Researcher: The target is a luciferase domain-containing protein from unclassified Candidatus Rokubacteria: MAARLNEALGGWSGVRITPMFGRWGYFVGETLFACFPLKEKERDLWIRLSTDDQARALRGGRIRPHRRFARRGWVELDVEAPEDVSRALAWLRRAHALASRTARIDEHKEA

The starting nanobody, numbered sequentially along its chain, is: EVQLVESGGGLVQAGGSLRLSCVASGITIEDHYLAWYRQPPGNERDWVATIYGSRALYADSVKGRFTVSRDNAKNTLYLQMNSLEPEDTATYYCWDFMFPIWGQGTLVTVSS

Computed backbone of the complex, before any changes:
């Protein structure tokens, strides 16, 4: 499933895909917006969402609050099959948009 | 309420050493993905090192010279910088990926 995620996200504006201590990290600039296990047997996709998007995502019952960083907008979604990737992409686009806004702000930090 | 505050920057001669500190408040940094970045004058912010648990990764330009570490009891991230070069001159920032949050930075100037 990691290969499918990497292929799908690889063409998105400003996205870098880099290994991060046993996970693929998905970045815009220096802003991490998602990560997914390198090992095929692990399946928990982490996604950082705005407060409003997080609330919407959690209502569906397929997405759970992140075990440690829920208060920072992080959620967990299991990706085990191709249809799970398709469902995740909608939320990943929201996370990518949020990260892109954050990265532009950081670029203009200090003249 | 949550802050990362860097310190330990200053003027040092080439070949010298400095230890930077990043003190976190309002959060516990144990099990966080934490990093050091630096911004040379007039340039973009560059990645320096990342730590998670006991594992660390380094940019090629600093490998063997810099060591990132963490003291969970003091809620502090460190960067030990040895064999400093003028090219290491930058404002150094600590970064928590999962918040995310930047510190305010500490200036390191390496003179020849």
């Amino acid at each position: 499933m990691a290969a499918r995620l990497n292929e799908a996200l690889g063409g998105w504006s400003g996205v870098r895909i880099t290994p991060m201590f046993g996970r693929w990290g998905y970045f815009v600039g220096e802003t991490l917006f998602a990560c997914f296990p390198l090992k095929e047997k692990e399946r928990d996709l982490w996604i950082r969402l705005s407060t409003d998007d997080q609330a919407r995502a959690l209502r569906g019952g397929r997405i759970r609050p992140h075990r440690r960083f829920a208060r920072r907008g992080w959620v967990e979604l299991d990706v085990e099959a191709p249809e799970d990737v398709s469902r995740a992409l909608a939320w990943l686009r929201r996370a990518h948009a949020l990260a892109s806004r954050t990265a532009r702000i950081d670029e203009h930090k200090e003249a | 309420e949550v802050q990362l505050v860097e310190s330990g920057g200053g003027l040092v001669q080439a070949g010298g050493s400095l230890r930077l500190s990043c003190v976190a408040s309002g959060i516990t940094i144990e099990d966080h993905y934490l990093a050091w970045y630096r911004q040379p004058p007039g340039n973009e912010r560059d990645w320096v090192a990342t730590i998670y648990g006991s594992r660390a990764l380094y940019a090629d330009s600093v490998k063997g010279r810099f060591t990132v570490s963490r003291d969970n009891a003091k809620n502090t991230l460190y960067l030990q910088m040895n064999s400093l070069e003028p090219e290491d001159t930058a404002t150094y920032y600590c970064w928590d990926f999962m918040f995310p949050i930047w510190g305010q930075g500490t200036l390191v100037t390496v003179s020849s």

Modeller: All structures and outcomes here are computed, not measured, so real binding may differ.

Researcher: Is the H32→V + W95→N variant a stronger or weaker binder than the starting design?

Modeller: Far weaker, by prediction. In the parent, H32 in CDR1 rests against target F69, and W95 in CDR3 hydrogen-bonds to the backbone of target E30. The variant cannot be placed reliably, and either substitution could be responsible.

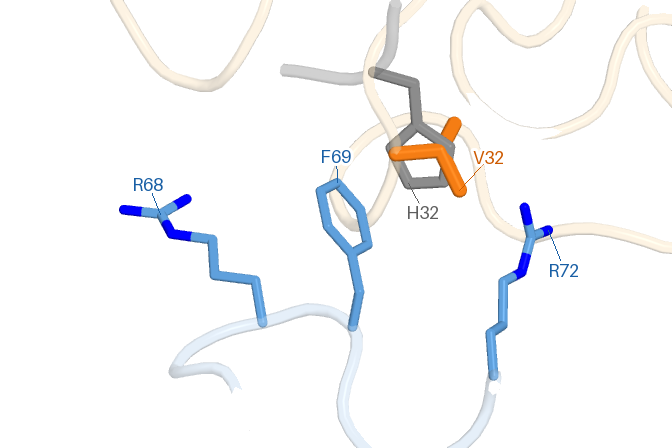
H32→V near target R68, F69 and R72, with the old side chain gray, the new one orange and target residues blue. Throughout, dashed lines are the polar contacts of just the one model drawn; a bond that most other predictions lack is treated as absent in the text.

Researcher: Tighter or looser binding after Y33→P + F99→P?

Modeller: Much looser in the model. Binder Y33 covers target M20 and F21, while F99 lies against target R72 and bonds to it through its backbone. No dependable pose emerges; the prolines remove both aromatic rings and may distort the loops.

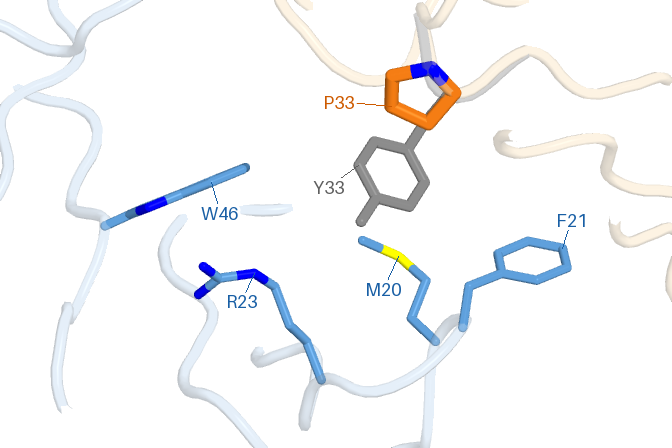
Y33→P, laid onto the parent's pose, with target M20, F21, R23 and W46.

Researcher: Is Y33→M + M98→L a gain, a loss or neutral?

Modeller: A predicted loss, with an uncertain pose. Binder M98 in CDR3 nestles among target W46, F69 and W74. Branched leucine may fit there less well, though losing the binder's Y33 ring could also explain it.

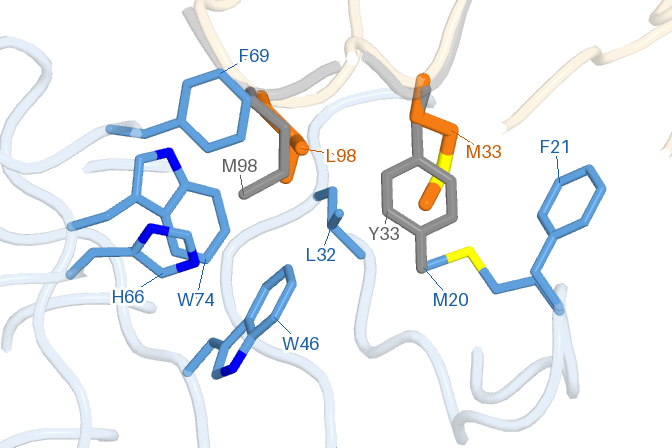
Y33→M + M98→L with target M20, F21, L32, W46, H66, F69 and W74.

Researcher: Does R55→I + M98→Y hurt or help?

Modeller: It is predicted to hurt badly. Binder R55 in CDR2 touches target F21 and hydrogen-bonds to its backbone. Isoleucine's side chain cannot make that bond, and tyrosine may crowd the methionine's site, but without a trustworthy pose these explanations are inferences.

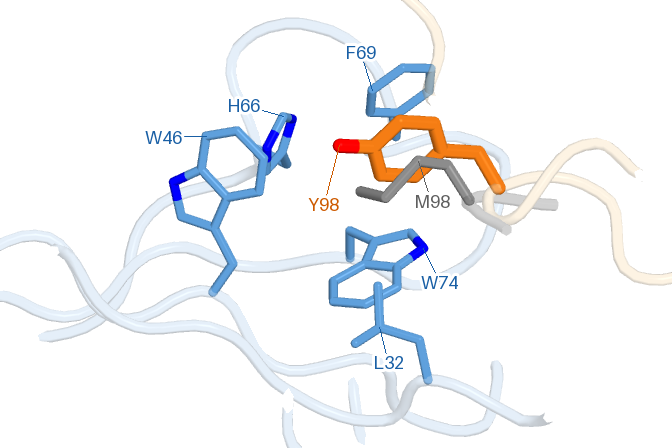
M98→Y, laid onto the parent's pose, with target L32, W46, H66, F69 and W74.

Researcher: Which better describes Y52→K + A56→P, a stronger binder or a weaker one?

Modeller: A weaker one, as modelled. In CDR2, Y52 leans on target F21, which A56 only grazes. The new placement is unclear; lysine may cover that ring poorly, or proline may strain the loop.

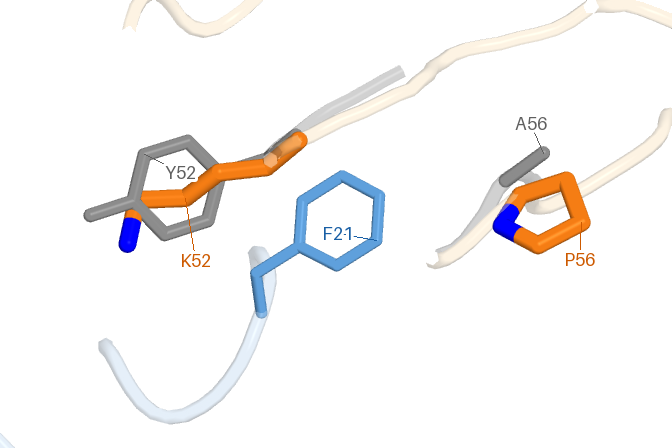
Y52→K + A56→P with target F21.

Researcher: How does predicted affinity change with F99→W?

Modeller: It rises, and this variant becomes the parent. Binder W99 keeps the same packing and backbone hydrogen bond with target R72. Its larger, electron-rich ring plausibly makes a better partner for the positively charged arginine.

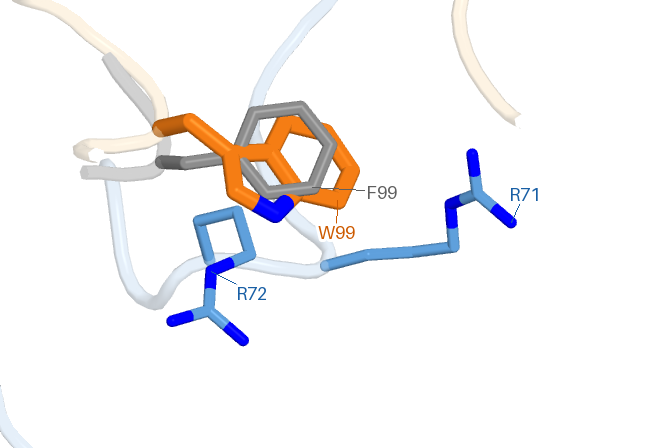
F99→W with target R71 and R72.

Researcher: Is Y52→F + L57→F stronger or weaker than the parent?

Modeller: Weaker, by prediction. Both CDR2 positions still touch target F21, so the contacts don't explain it. The missing hydroxyl or the added bulk could matter.

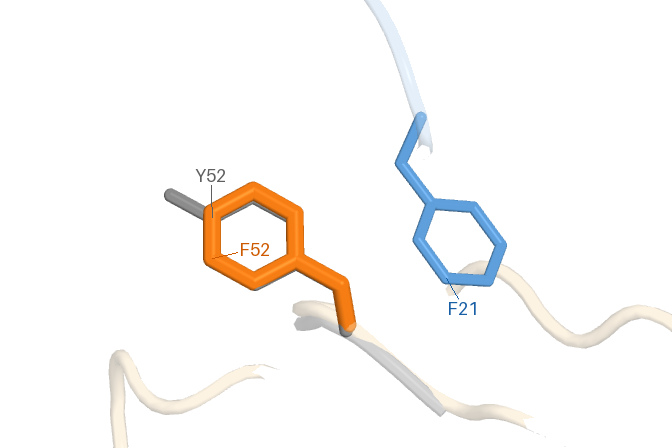
Y52→F with target F21.

Researcher: Tighter or looser after L57→Q + F97→Y?

Modeller: Tighter in the model, and both substitutions are kept. Binder Q57 stays against target F21. In CDR3, Y97 retains target F27 and adds L32, while binder W99 now also reaches target R71. Broader CDR3 packing may contribute, though this step doesn't separate the substitutions.

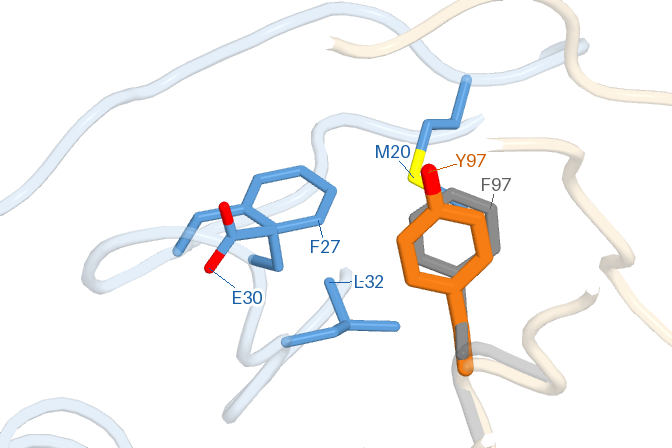
F97→Y with target M20, F27, E30 and L32.

Researcher: Gain, loss or neutral for A56→S + Q57→L?

Modeller: A computed loss. Both positions meet target F21 much as before. Elsewhere, binder Y97 loses target L32, and the backbone of binder G26 gains a hydrogen bond to target R71. Glutamine may suit position 57 better than leucine, but the serine confounds the comparison.

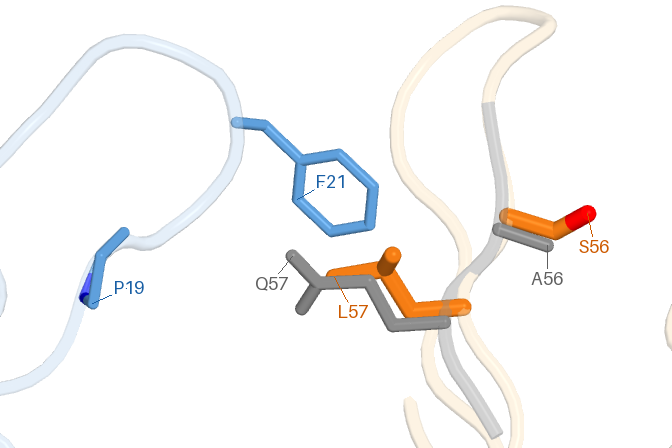
A56→S + Q57→L with target P19 and F21.

Researcher: Does T50→G + Y52→H hurt or help?

Modeller: It is expected to help, and both carry forward. Binder G50 nearly lets go of target F21, while H52 stays against it. Binder Y33 gains target W46, so trimming CDR2 may let the nanobody settle differently. There are apparent costs: binder W95 loses its bond to target E30, binder Y97 loses target L32, and binder R55 nears the similarly charged target K39.

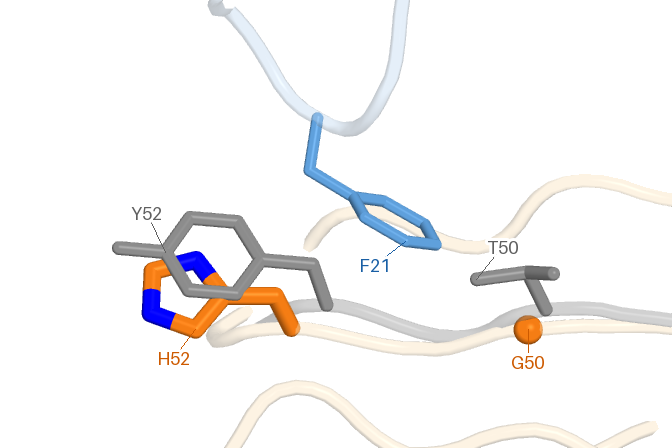
T50→G + Y52→H with target F21.

Researcher: Does R55→N + P100→G make a stronger binder or a weaker one?

Modeller: A stronger one, as predicted, and it becomes the parent. Binder N55 still touches target F21, giving up the hydrogen bond but also the possible repulsion from target K39. Binder P100 lay against target R48, whereas G100 only brushes target R72. Binder W95 now meets target E30, and binder Y97 meets target M20. Charge relief or a more flexible CDR3 could be responsible.

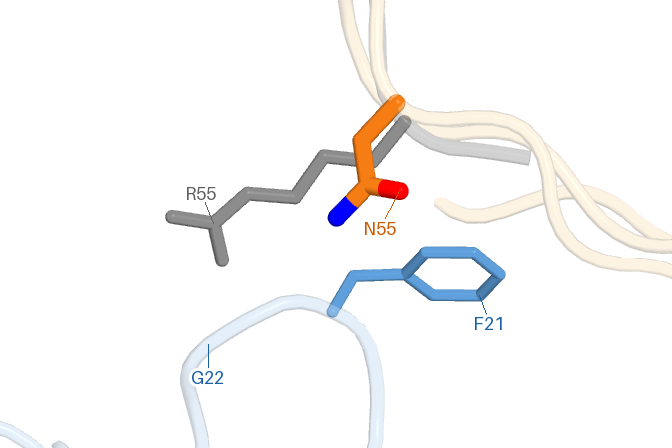
R55→N with target F21 and G22.

Researcher: What happens to predicted affinity with Y97→F + W99→F?

Modeller: It falls sharply. Binder F97 keeps target M20 and F27, and binder F99 keeps target R71 and R72, even adding F69. The contacts don't account for the drop, and touching more residues need not mean a better fit.

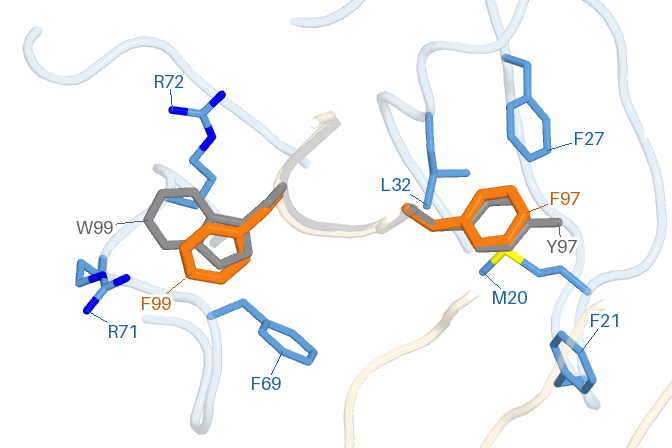
Y97→F + W99→F with target M20, F21, F27, L32, F69, R71 and R72.

Researcher: Is Y33→L + W99→V stronger or weaker than the parent?

Modeller: Far weaker in the prediction, with no reliable placement. Binder Y33 spanned target M20, F21 and W46, and binder W99 lay along target R71 and R72. Smaller aliphatic side chains probably cannot replace one or both rings.

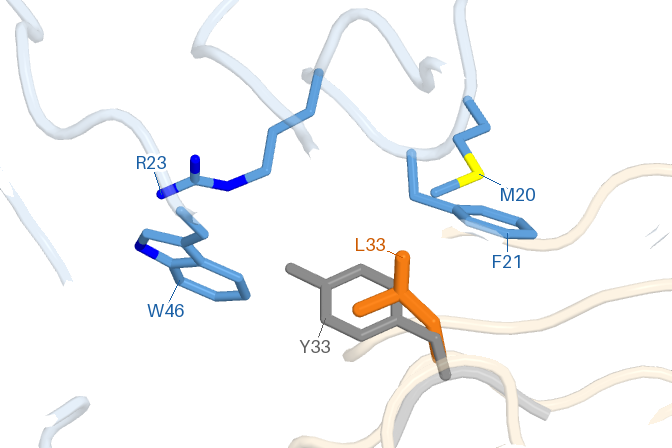
Y33→L with target M20, F21, R23 and W46.

Researcher: Tighter or looser after H52→L + N55→W?

Modeller: Looser, as modelled. Both positions keep target F21, and the tryptophan adds target G22, but binder D31 loses its salt bridge to target R68. Extra bulk in CDR2 may shift the binder unfavorably.

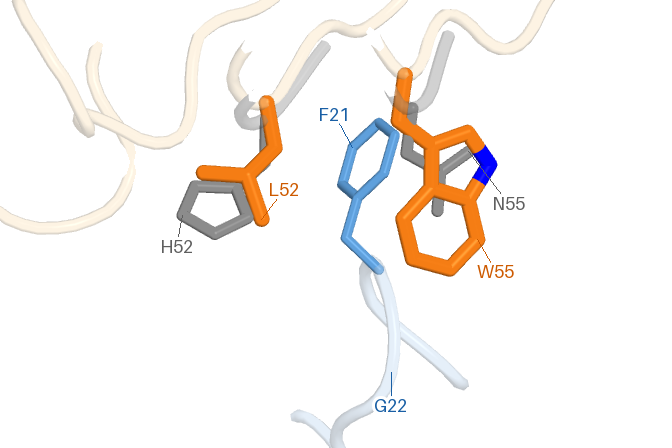
H52→L + N55→W with target F21 and G22.

Researcher: Is H52→M + W99→F a gain, a loss or neutral?

Modeller: A predicted loss. Both positions keep their partners, while binder D31 trades its salt bridge with target R68 for a backbone hydrogen bond. This fits the earlier preference for tryptophan at 99, though methionine may contribute.

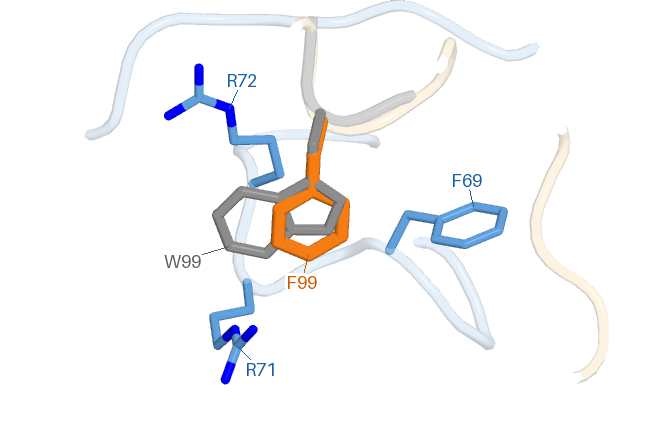
W99→F with target F69, R71 and R72.

Researcher: Does Y97→F alone hurt or help?

Modeller: It hurts predicted binding. The ring still meets target M20 and F27, so the hydroxyl seems to matter for a reason the contacts don't reveal. The drop was larger when W99→F accompanied it, again supporting tryptophan there.

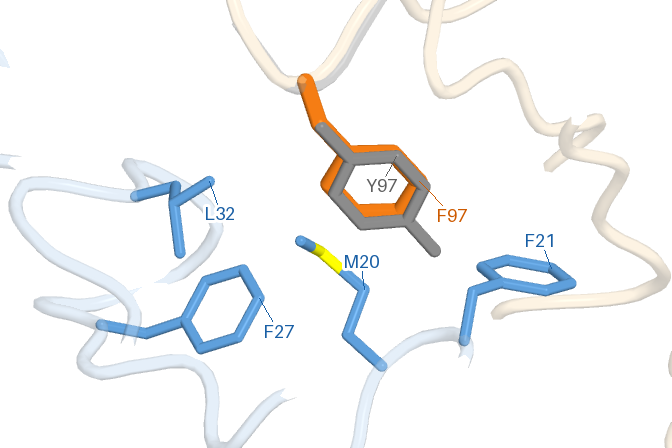
Y97→F with target M20, F21, F27 and L32.

Researcher: Which describes G26→N + D31→H, a stronger binder or a weaker one?

Modeller: Neither; it is predicted to bind about equally, and the parent stays. In CDR1, N26 keeps the backbone bond to target R71, and H31 touches target R68 without a salt bridge. That bridge therefore looks dispensable, at least in this pairing.

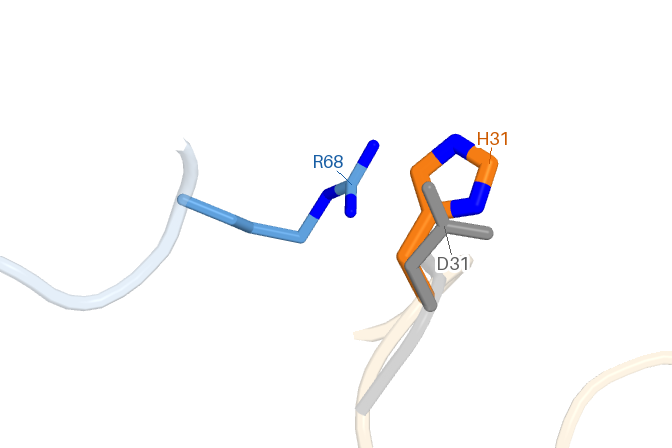
D31→H with target R68.

Researcher: How does predicted affinity respond to Y33→M + Y97→I?

Modeller: It falls. Binder M33 keeps target M20 and F21 but loses W46. Binder I97 keeps target M20 and swaps F27 for L32. Each substitution removes a contact between aromatic residues, and either could be the cause.

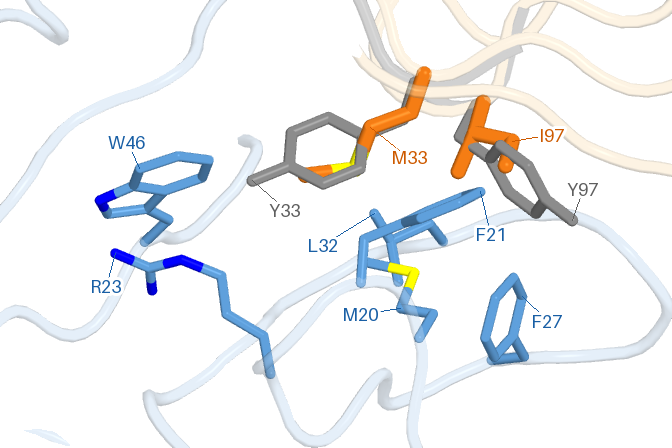
Y33→M + Y97→I with target M20, F21, R23, F27, L32 and W46.

Researcher: Which design is best overall?

Modeller: The one carrying T50→G + Y52→H + R55→N + L57→Q + F97→Y + F99→W + P100→G. It has a confidently modelled interface and is predicted to bind far better than the start: EVQLVESGGGLVQAGGSLRLSCVASGITIEDHYLAWYRQPPGNERDWVAGIHGSNAQYADSVKGRFTVSRDNAKNTLYLQMNSLEPEDTATYYCWDYMWGIWGQGTLVTVSS

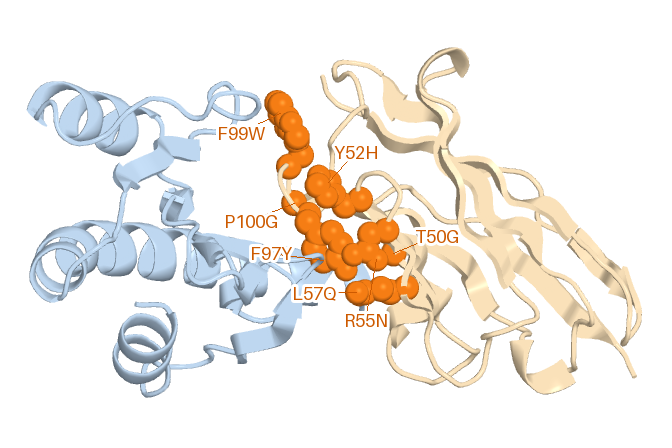
The final complex, with the target pale blue, the binder pale orange and side chains that differ from the start as orange spheres.

Researcher: What does this target want from a binder?

Modeller: The predictions most clearly favor two CDR3 aromatics, each isolated by a single substitution: tryptophan at 99 against target R71 and R72, and tyrosine at 97 against target M20 and F27. Phenylalanine does less well at both.

Paired substitutions suggest keeping binder Y33 across target M20, F21 and W46, and the flexible binder M98 among target W46, F69 and W74. Around target F21, they favor polar binder residues H52, N55 and Q57. Glycines at binder positions 50 and 100 accompany predicted gains, but neither is isolated. Framework Y37 and R45 also pair with target E30 and E110, respectively, though their importance is untested.

The predictions argue against removing the binder's rings at 33, 97 or 99, adding prolines at the interface, or making CDR2 more hydrophobic simply because it faces a phenylalanine.